Researcher: The target is a bacterial PIN domain-containing protein, with this sequence: MSSSIAIVKWRGSCPSPPRATAAGGWSAAWPAPRRSAATSRRRSRLPTPGSRTPRDVKYLLDTQAWLWSVLDHPRLSRRARVALRAVPAQERVGIAAISLKEAAWHLARGRVVVDEDFGPWPLWLRTAASSPHIEVLPLTVDVAIESEQLGDSFPPDPADRLIAATARVQDLTLITSDRHIQKSGAVRTLW

The starting binder is a nanobody, numbered sequentially along its chain: QVQLVESGGGLVQAGDSLRLSCAASGRTFSDYSMAWFRQAPGKEREFVAAISYLGSITYYADSVRGRFTISKDNAKNTVNLRMNSLKSEDTAIYYCAARPSGKRRLRLRPEEYDYWGQGTQVTVSS

Folding the sequences together gives this model.
């Protein structure tokens, strides 16, 4: 229970960051990581059904919007509901990997309450995250780098930064009610 | 205003599969969360499965988890319940139900559903 308070203070003891880094810490781009899979070991004959490309993701839900969408919560905005409903059945809506941790944190502390009909909150969270309509997008090195390049006006919360960075790396529109994120201009937003 | 009509019930043997369908009509079907309930003789109507209005999450009663699958097809305005590995305990009248999204939090109780079909009988013999 009280460990959540300790989490909130984990960074309070770092008075000033080292400044040794130059921007050269991470060069983007070694395109090579992907050898293009050369498909040397894939099954070439396993077609996808139909002519559609692999699933696309156009929207990223922040943690609050995701939970509101799962709970049919009235606070999910009308524009968000319309946008989510318009997503074709073969496409998915994204959440950032950090949203899984945030959701668990809020559920464990009772900040988000799930009706008892749904069972214990760990089962509910597994069910919500396993939806065929949701894609959990990874925390990659590119996301980590991007989270430190959102601009001076972007809010400092690490989870918000990772969520916004996920949206930028994947070129997604972020569904968020957070006005500071909206005003930052760092990502396209919808609400 | 939503009207719901179930189909696909019948008599089957234990171990068989069956697919129930619920055809819905009315404005903005895609704005409804859908569920299946069932009622055996002499018992209260009980929750079986639910799917959110977005199709983003599904819920199942413990007694059917792993055997039943709910799905929603907004293009056809249908909700389906695929029932595998049927048991005699699954014998009941199955009801399709709908509730509007965004007005109240999702709850899996009969009183939370505003629209109901007439029901379809499923009988599983041993």
């Amino acid at each position: 229970m009280s460990s959540s308070i300790a989490i909130v203070k984990w960074r309070g003891s770092c008075p000033s960051p080292p400044r040794a880094t130059a921007a050269g810490g991470w060069s983007a781009a070694w395109p090579a990581p992907r050898r293009s899979a050369a498909t040397s070991r894939r099954r070439s004959r396993l077609p996808t059904p139909g002519s559609r490309t692999p699933r696309d993701v156009k929207y990223l839900l922040d943690t609050q919007a995701w939970l509101w969408s799962v709970l049919d919560h009235p606070r999910l905005s009308r524009r968000a509901r319309v946008a989510l409903r318009a997503v074709p059945a073969q496409e998915r809506v994204g959440i950032a990997a950090i949203s899984l941790k945030e959701a668990a944190w809020h559920l464990a502390r009772g900040r988000v309450v799930v009706d008892e009909d749904f069972g214990p909150w760990p089962l509910w969270l597994r069910t919500a995250a396993s939806s065929p309509h949701i894609e959990v997008l990874p925390l990659t090195v590119d996301v980590a780098i991007e989270s430190e390049q959102l601009g001076d006006s972007f809010p400092p919360d690490p989870a918000d930064r990772l969520i916004a960075a996920t949206a930028r790396v994947q070129d997604l529109t972020l569904i968020t009610s957070d006005r500071h994120i909206q005003k930052s201009g760092a990502v396209r937003t919808l609400w | 205003q939503v009207q719901l009509v179930e189909s696909g019930g019948g008599l089957v043997q234990a171990g068989d599969s069956l697919r129930l369908s619920c055809a819905a009509s009315g404005r903005t079907f895609s704005d409804y969360s859908m569920a299946w309930f069932r009622q055996a003789p002499g018992k209260e109507r009980e929750f079986v499965a639910a799917i959110s209005y977005l199709g983003s999450i599904t819920y199942y009663a413990d007694s059917v988890r792993g055997r039943f699958t709910i799905s929603k097809d907004n293009a056809k305005n249908t909700v389906n319940l695929r029932m595998n590995s049927l048991k005699s305990e699954d014998t009941a009248i199955y009801y399709c139900a709908a509730r509007p999204s965004g007005k109240r939090r999702l709850r899996l109780r009969p009183e939370e559903y505003d629209y109901w079909g007439q029901g379809t009988q499923v009988t599983v013999s041993s």

Modeller: Every structure and binding outcome here comes from prediction, and nothing has been measured.

Researcher: What does R105F, in the binder's CDR3, do to the starting design?

Modeller: Predicted binding is reduced. The substitution trades a flexible positive side chain for an aromatic ring, but neither design settles into a reliable position on the target. The comparison is therefore uncertain, and no contact can explain it.

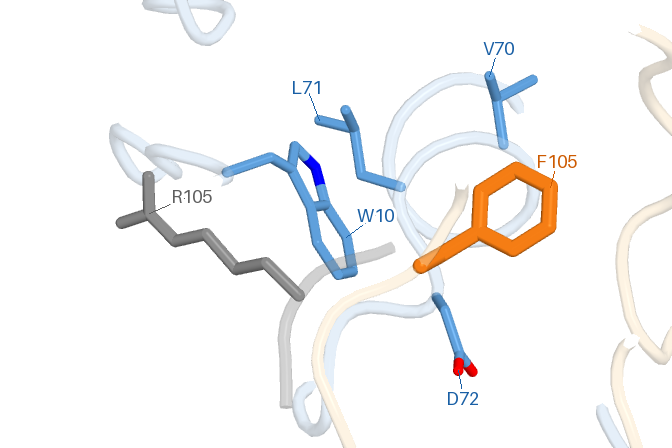
R105F near target W10, V70, L71 and D72, with the old binder overlaid on the new pose, the old side chain in gray, the new in orange and target residues in blue. Dashes in these pictures mark polar contacts in a single prediction; only those that persist from model to model count as bonds in the text.

Researcher: What about G102S, in the same loop?

Modeller: This mutant is expected to be a weaker binder than the start. Serine allows fewer backbone shapes than glycine, which might matter in a loop, but both poses are too uncertain to support that explanation.

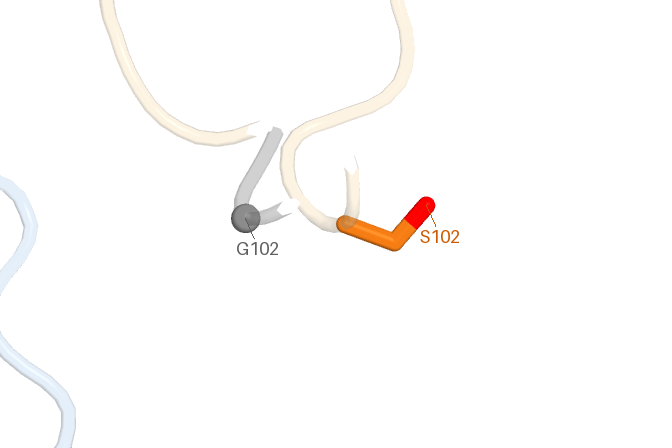
G102S with the old binder overlaid on the new pose, and no target residue near enough to draw.

Researcher: And L108F, also in CDR3?

Modeller: Predicted affinity falls. The side chain stays hydrophobic and grows larger, but again there is no dependable placement to interpret. The starting design remains the running best.

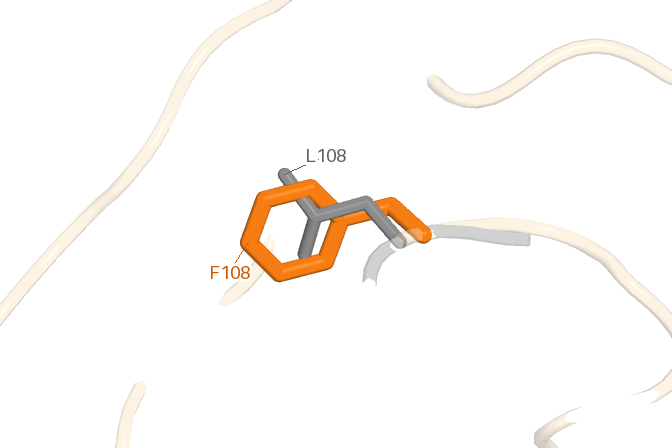
L108F with the old binder overlaid on the new pose, and no target residue within drawing range.

Researcher: What happens with Y53W, in CDR2?

Modeller: Predicted binding is improved, and this mutant becomes the running best. With tyrosine the binder had no trustworthy pose, and with tryptophan it has one. W53 hydrogen-bonds to the backbone of target S69 and rests against target D72, L76, R81 and R85. The broad indole ring can cover a leucine and the long stems of arginines while offering an NH to a polar partner. That combination plausibly anchors the loop.

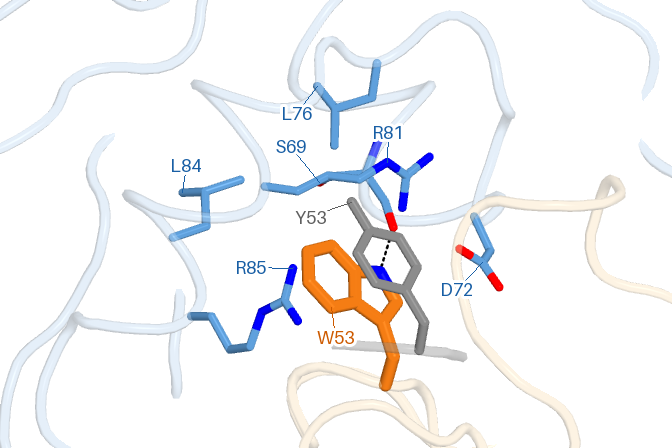
Y53W with target S69, D72, L76, R81, L84 and R85.

Researcher: With W53 in place, how does R105F fare?

Modeller: The modelled interaction gets much weaker. In the running best, binder R105 lies against target H73, whereas with phenylalanine the binder loses its defined position altogether. A rigid, uncharged ring may be a poor substitute for a long, adaptable side chain there, though that contact alone hardly explains so large an effect.

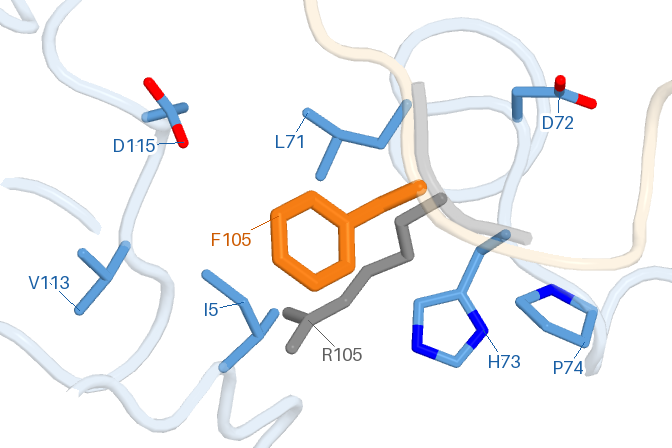
R105F with target residues including L71, D72, H73, P74, V113 and D115.

Researcher: What does L108R do to the running best?

Modeller: Predicted affinity falls. Binder L108 sits against target D117 and F118, and its backbone hydrogen-bonds to D117. Arginine keeps that bond and adds one to the backbone of D117, but gives up F118.

The pose also shifts. Binder S33 and W53 gain hydrogen bonds to target D72, and binder S56 meets target V70. Meanwhile binder G55, S56 and Y59 lose their hydrogen bonds to target H133, S131 and W124, respectively. The new polar contacts apparently fail to repay these losses, even though a positive charge looks attractive beside an aspartate.

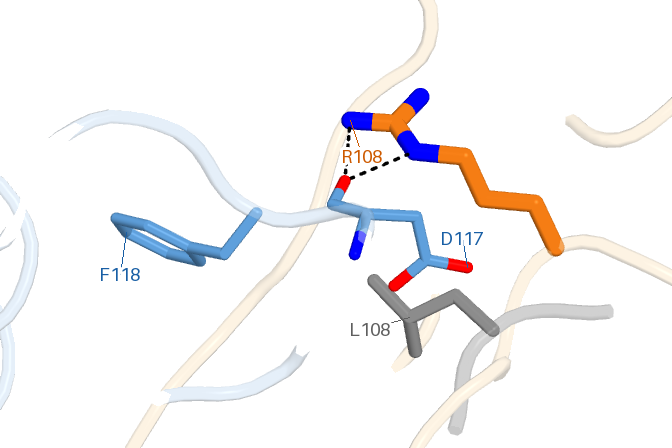
L108R with target D117 and F118.

Researcher: And L108V?

Modeller: That mutant is expected to be a far weaker binder, and its placement becomes unreliable. Valine is hydrophobic, but it is shorter than leucine and branches next to the backbone. It may be unable to reach target F118 while holding the backbone in position for target D117.

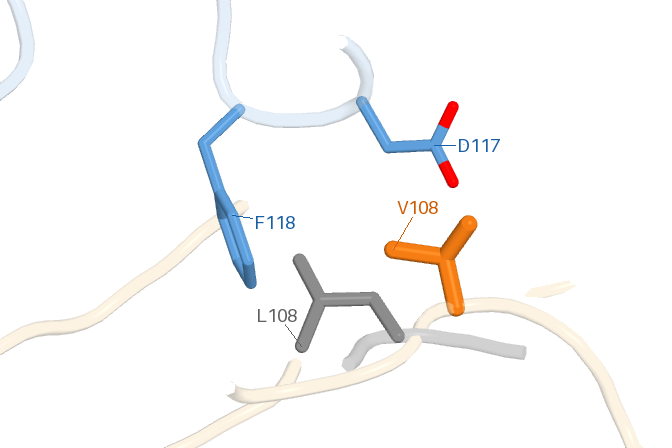
L108V with target D117 and F118.

Researcher: What about S33R, in CDR1?

Modeller: Predicted binding is sharply reduced. Binder S33 only grazes target D72, and with arginine no convincing pose remains. Opposite charges could pair in principle, but my inference is that a position suited to a small serine lacks room for so long a side chain.

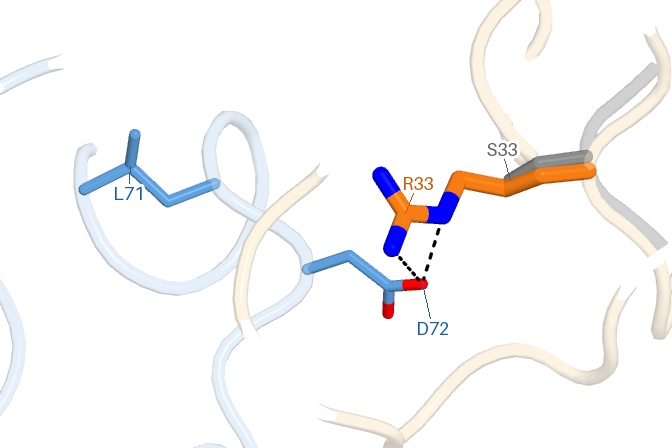
S33R with target L71 and D72.

Researcher: How does L108A compare with the running best?

Modeller: Predicted affinity drops steeply, and the binder again has no settled position. Alanine removes most of the side chain that met target D117 and F118. Taken with valine and arginine, this suggests that the position needs both reach and hydrophobic bulk. The shorter residues lose the pose, while the long, charged one keeps a shifted pose without F118.

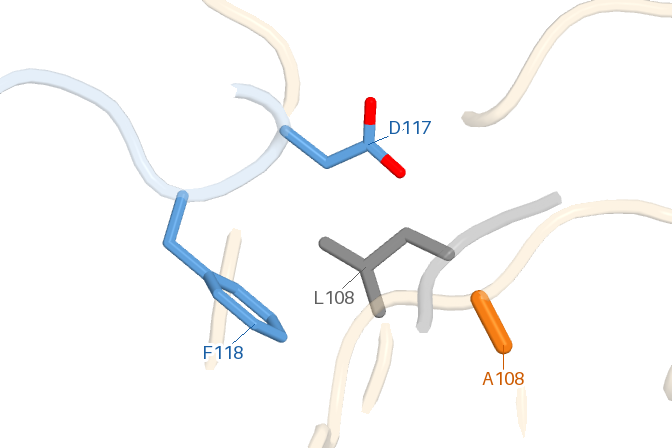
L108A overlaid on the earlier design's pose, with target D117 and F118.

Researcher: What does R109K do, next along CDR3?

Modeller: Predicted binding is essentially unchanged. Like arginine, lysine lies against target D117 and forms a salt bridge with it, so either positive side chain seems to serve. The backbone hydrogen bond from binder L108 to D117 disappears with little apparent cost. The running best keeps R109.

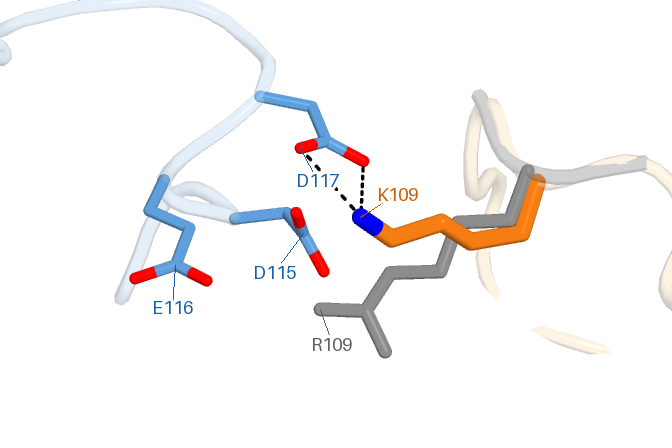
R109K with target D115, E116 and D117.

Researcher: And L54F, in CDR2?

Modeller: The modelled interaction gets stronger. Leucine met only target L84, whereas phenylalanine reaches target L61, S69, V70, L84 and I134. These form a largely hydrophobic pocket, which the larger ring probably fills more completely.

The neighbours adjust too. Binder W53 gains a hydrogen bond to target D72 and a contact with L84. The backbone of binder G55 switches its hydrogen bond from target H133 to S131, while binder S56 and Y59 lose theirs to target S131 and W124. Better burial seems to outweigh those losses, and Y53W+L54F becomes the running best.

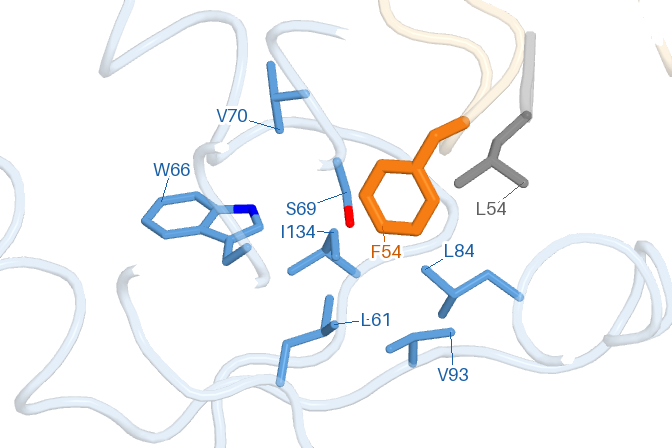
L54F with target L61, W66, S69, V70, L84, V93 and I134.

Researcher: What about the same exchange in CDR3, L106F?

Modeller: Predicted affinity stays about level. Binder L106 touches target F118 and forms a backbone-to-backbone hydrogen bond with target L71. Phenylalanine keeps F118 and adds target D72, but that bond is gone. Elsewhere, binder F54 trades target V70 for V93, and binder R105 loses its hydrogen bond to the backbone of target V113. Gains and losses appear to cancel, so L106 stays.

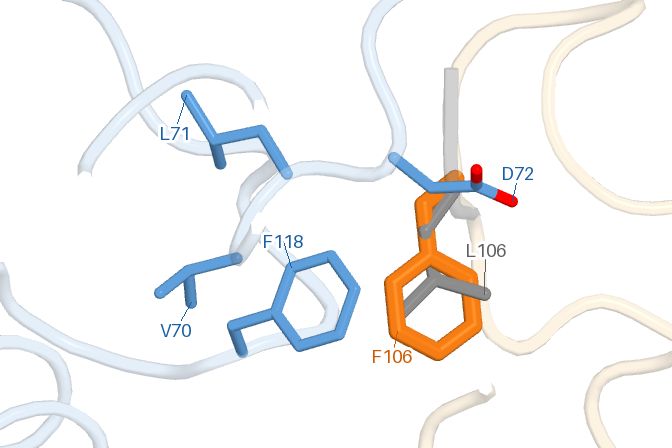
L106F with target V70, L71, D72 and F118.

Researcher: What happens with Y59L, in CDR2?

Modeller: The mutant is expected to bind much more weakly. Binder Y59 rests against target F118 and T127, and with leucine the pose is no longer dependable. Its hydrogen bond to target W124 was already absent in the running best, so the likelier loss is the reach and flat surface of the aromatic ring.

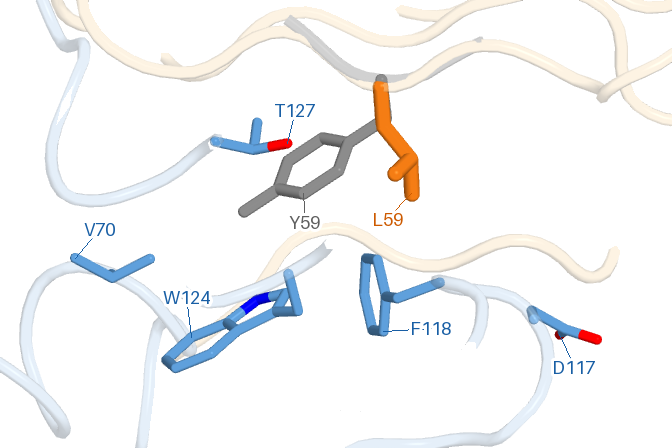
Y59L overlaid on the earlier design's pose, with target V70, D117, F118, W124 and T127.

Researcher: How does R105F behave on the Y53W+L54F background?

Modeller: Predicted binding is greatly reduced, although this time a pose survives. Binder R105 touches target H73 and hydrogen-bonds to the backbone of target V113. Phenylalanine contacts target H73 and P74, but its ring cannot supply that bond. Binder F54 also loses target V70, and binder R109 loses a salt bridge with target E116.

The V113 bond is unlikely to be the whole explanation, since L106F lost it without a net penalty. Still, phenylalanine fares worse here on each background, which suggests a preference for arginine's flexibility and polar tip.

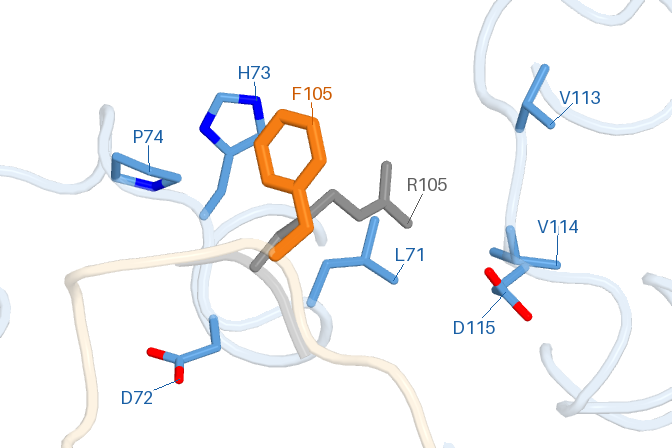
R105F with target L71, D72, H73, P74, V113, V114 and D115.

Researcher: And its neighbour, with R104L?

Modeller: Predicted affinity falls a long way, and the binder has no reliable placement. Binder R104 only brushes target D72 and P74, so direct contacts do not explain the result. It might support the loop's shape or add general attraction to acidic target residues.

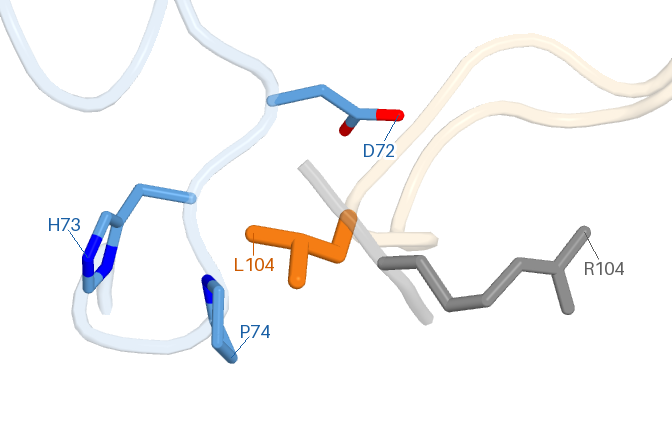
R104L with target D72, H73 and P74.

Researcher: What does S52H do, in CDR2?

Modeller: It is expected to make a stronger binder, and it joins the running best. Serine had no consistent contact with the target. Histidine reaches across to hydrogen-bond with the backbone of target S69 and V70, and lies against V70 and D72. A compact ring with polar nitrogens seems well suited to filling a gap lined by backbone groups.

Binder F54 also gains target W66, and binder R109 gains a salt bridge with target D115. The contacts of binder W53 and I57 against target D72 and S131, respectively, are lost, though W53 still hydrogen-bonds to D72.

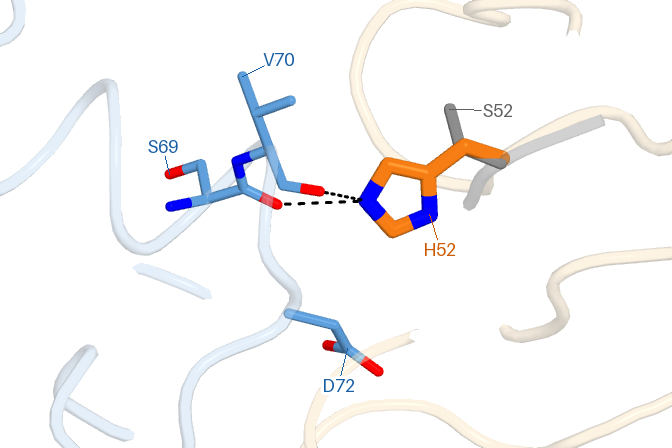
S52H with target S69, V70 and D72.

Researcher: What about R109M, in CDR3?

Modeller: The modelled interaction becomes far weaker. Binder R109 forms salt bridges with target D115 and D117. Methionine still lies against D117 but has no charge to pair with either. Since lysine was tolerated on an earlier background, positive charge looks like the feature that matters.

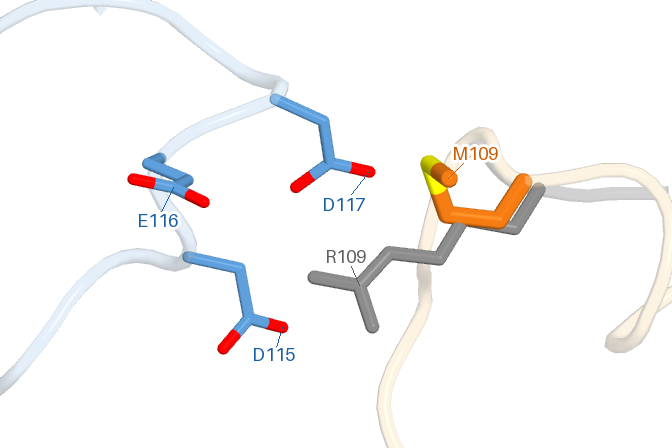
R109M with target D115, E116 and D117.

Researcher: Which design is best overall?

Modeller: S52H+Y53W+L54F, which has a confidently modelled interface and is predicted to bind far better than the start. Its sequence is: QVQLVESGGGLVQAGDSLRLSCAASGRTFSDYSMAWFRQAPGKEREFVAAIHWFGSITYYADSVRGRFTISKDNAKNTVNLRMNSLKSEDTAIYYCAARPSGKRRLRLRPEEYDYWGQGTQVTVSS

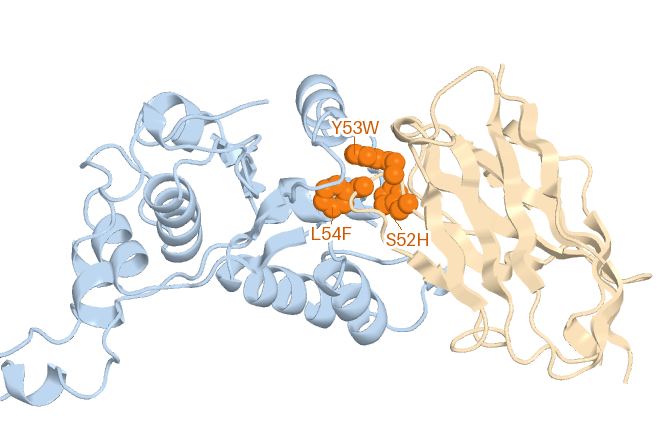
The whole final complex, with the target in pale blue, the binder in pale orange and the side chains that differ from the start as orange spheres.

Researcher: What does this target want from a binder?

Modeller: The predictions favor a row of rings in CDR2. Binder H52 supplies hydrogen bonds to the backbone of target S69 and V70. Binder W53 covers target L76, L84 and R85 while bonding to D72, and binder F54 fills the hydrophobic pocket around target L61, W66, V70, L84 and I134.

Around target F118, they favor an aromatic residue at binder 59, leucine at 108, and either leucine or phenylalanine at 106. The target's acidic residues are met by positive side chains in CDR3: binder R99 pairs with D72, R107 with D115, and R109 with D115 and D117. Of these, only position 109 was varied, and it accepts lysine. Arginine is also preferred at binder 104 and 105.

The changes to avoid, by these predictions, are hydrophobic replacements at binder 104, 105 or 109, a shorter or charged residue at 108, leucine at 59, and a bulky arginine at 33, however inviting the nearby target aspartate looks.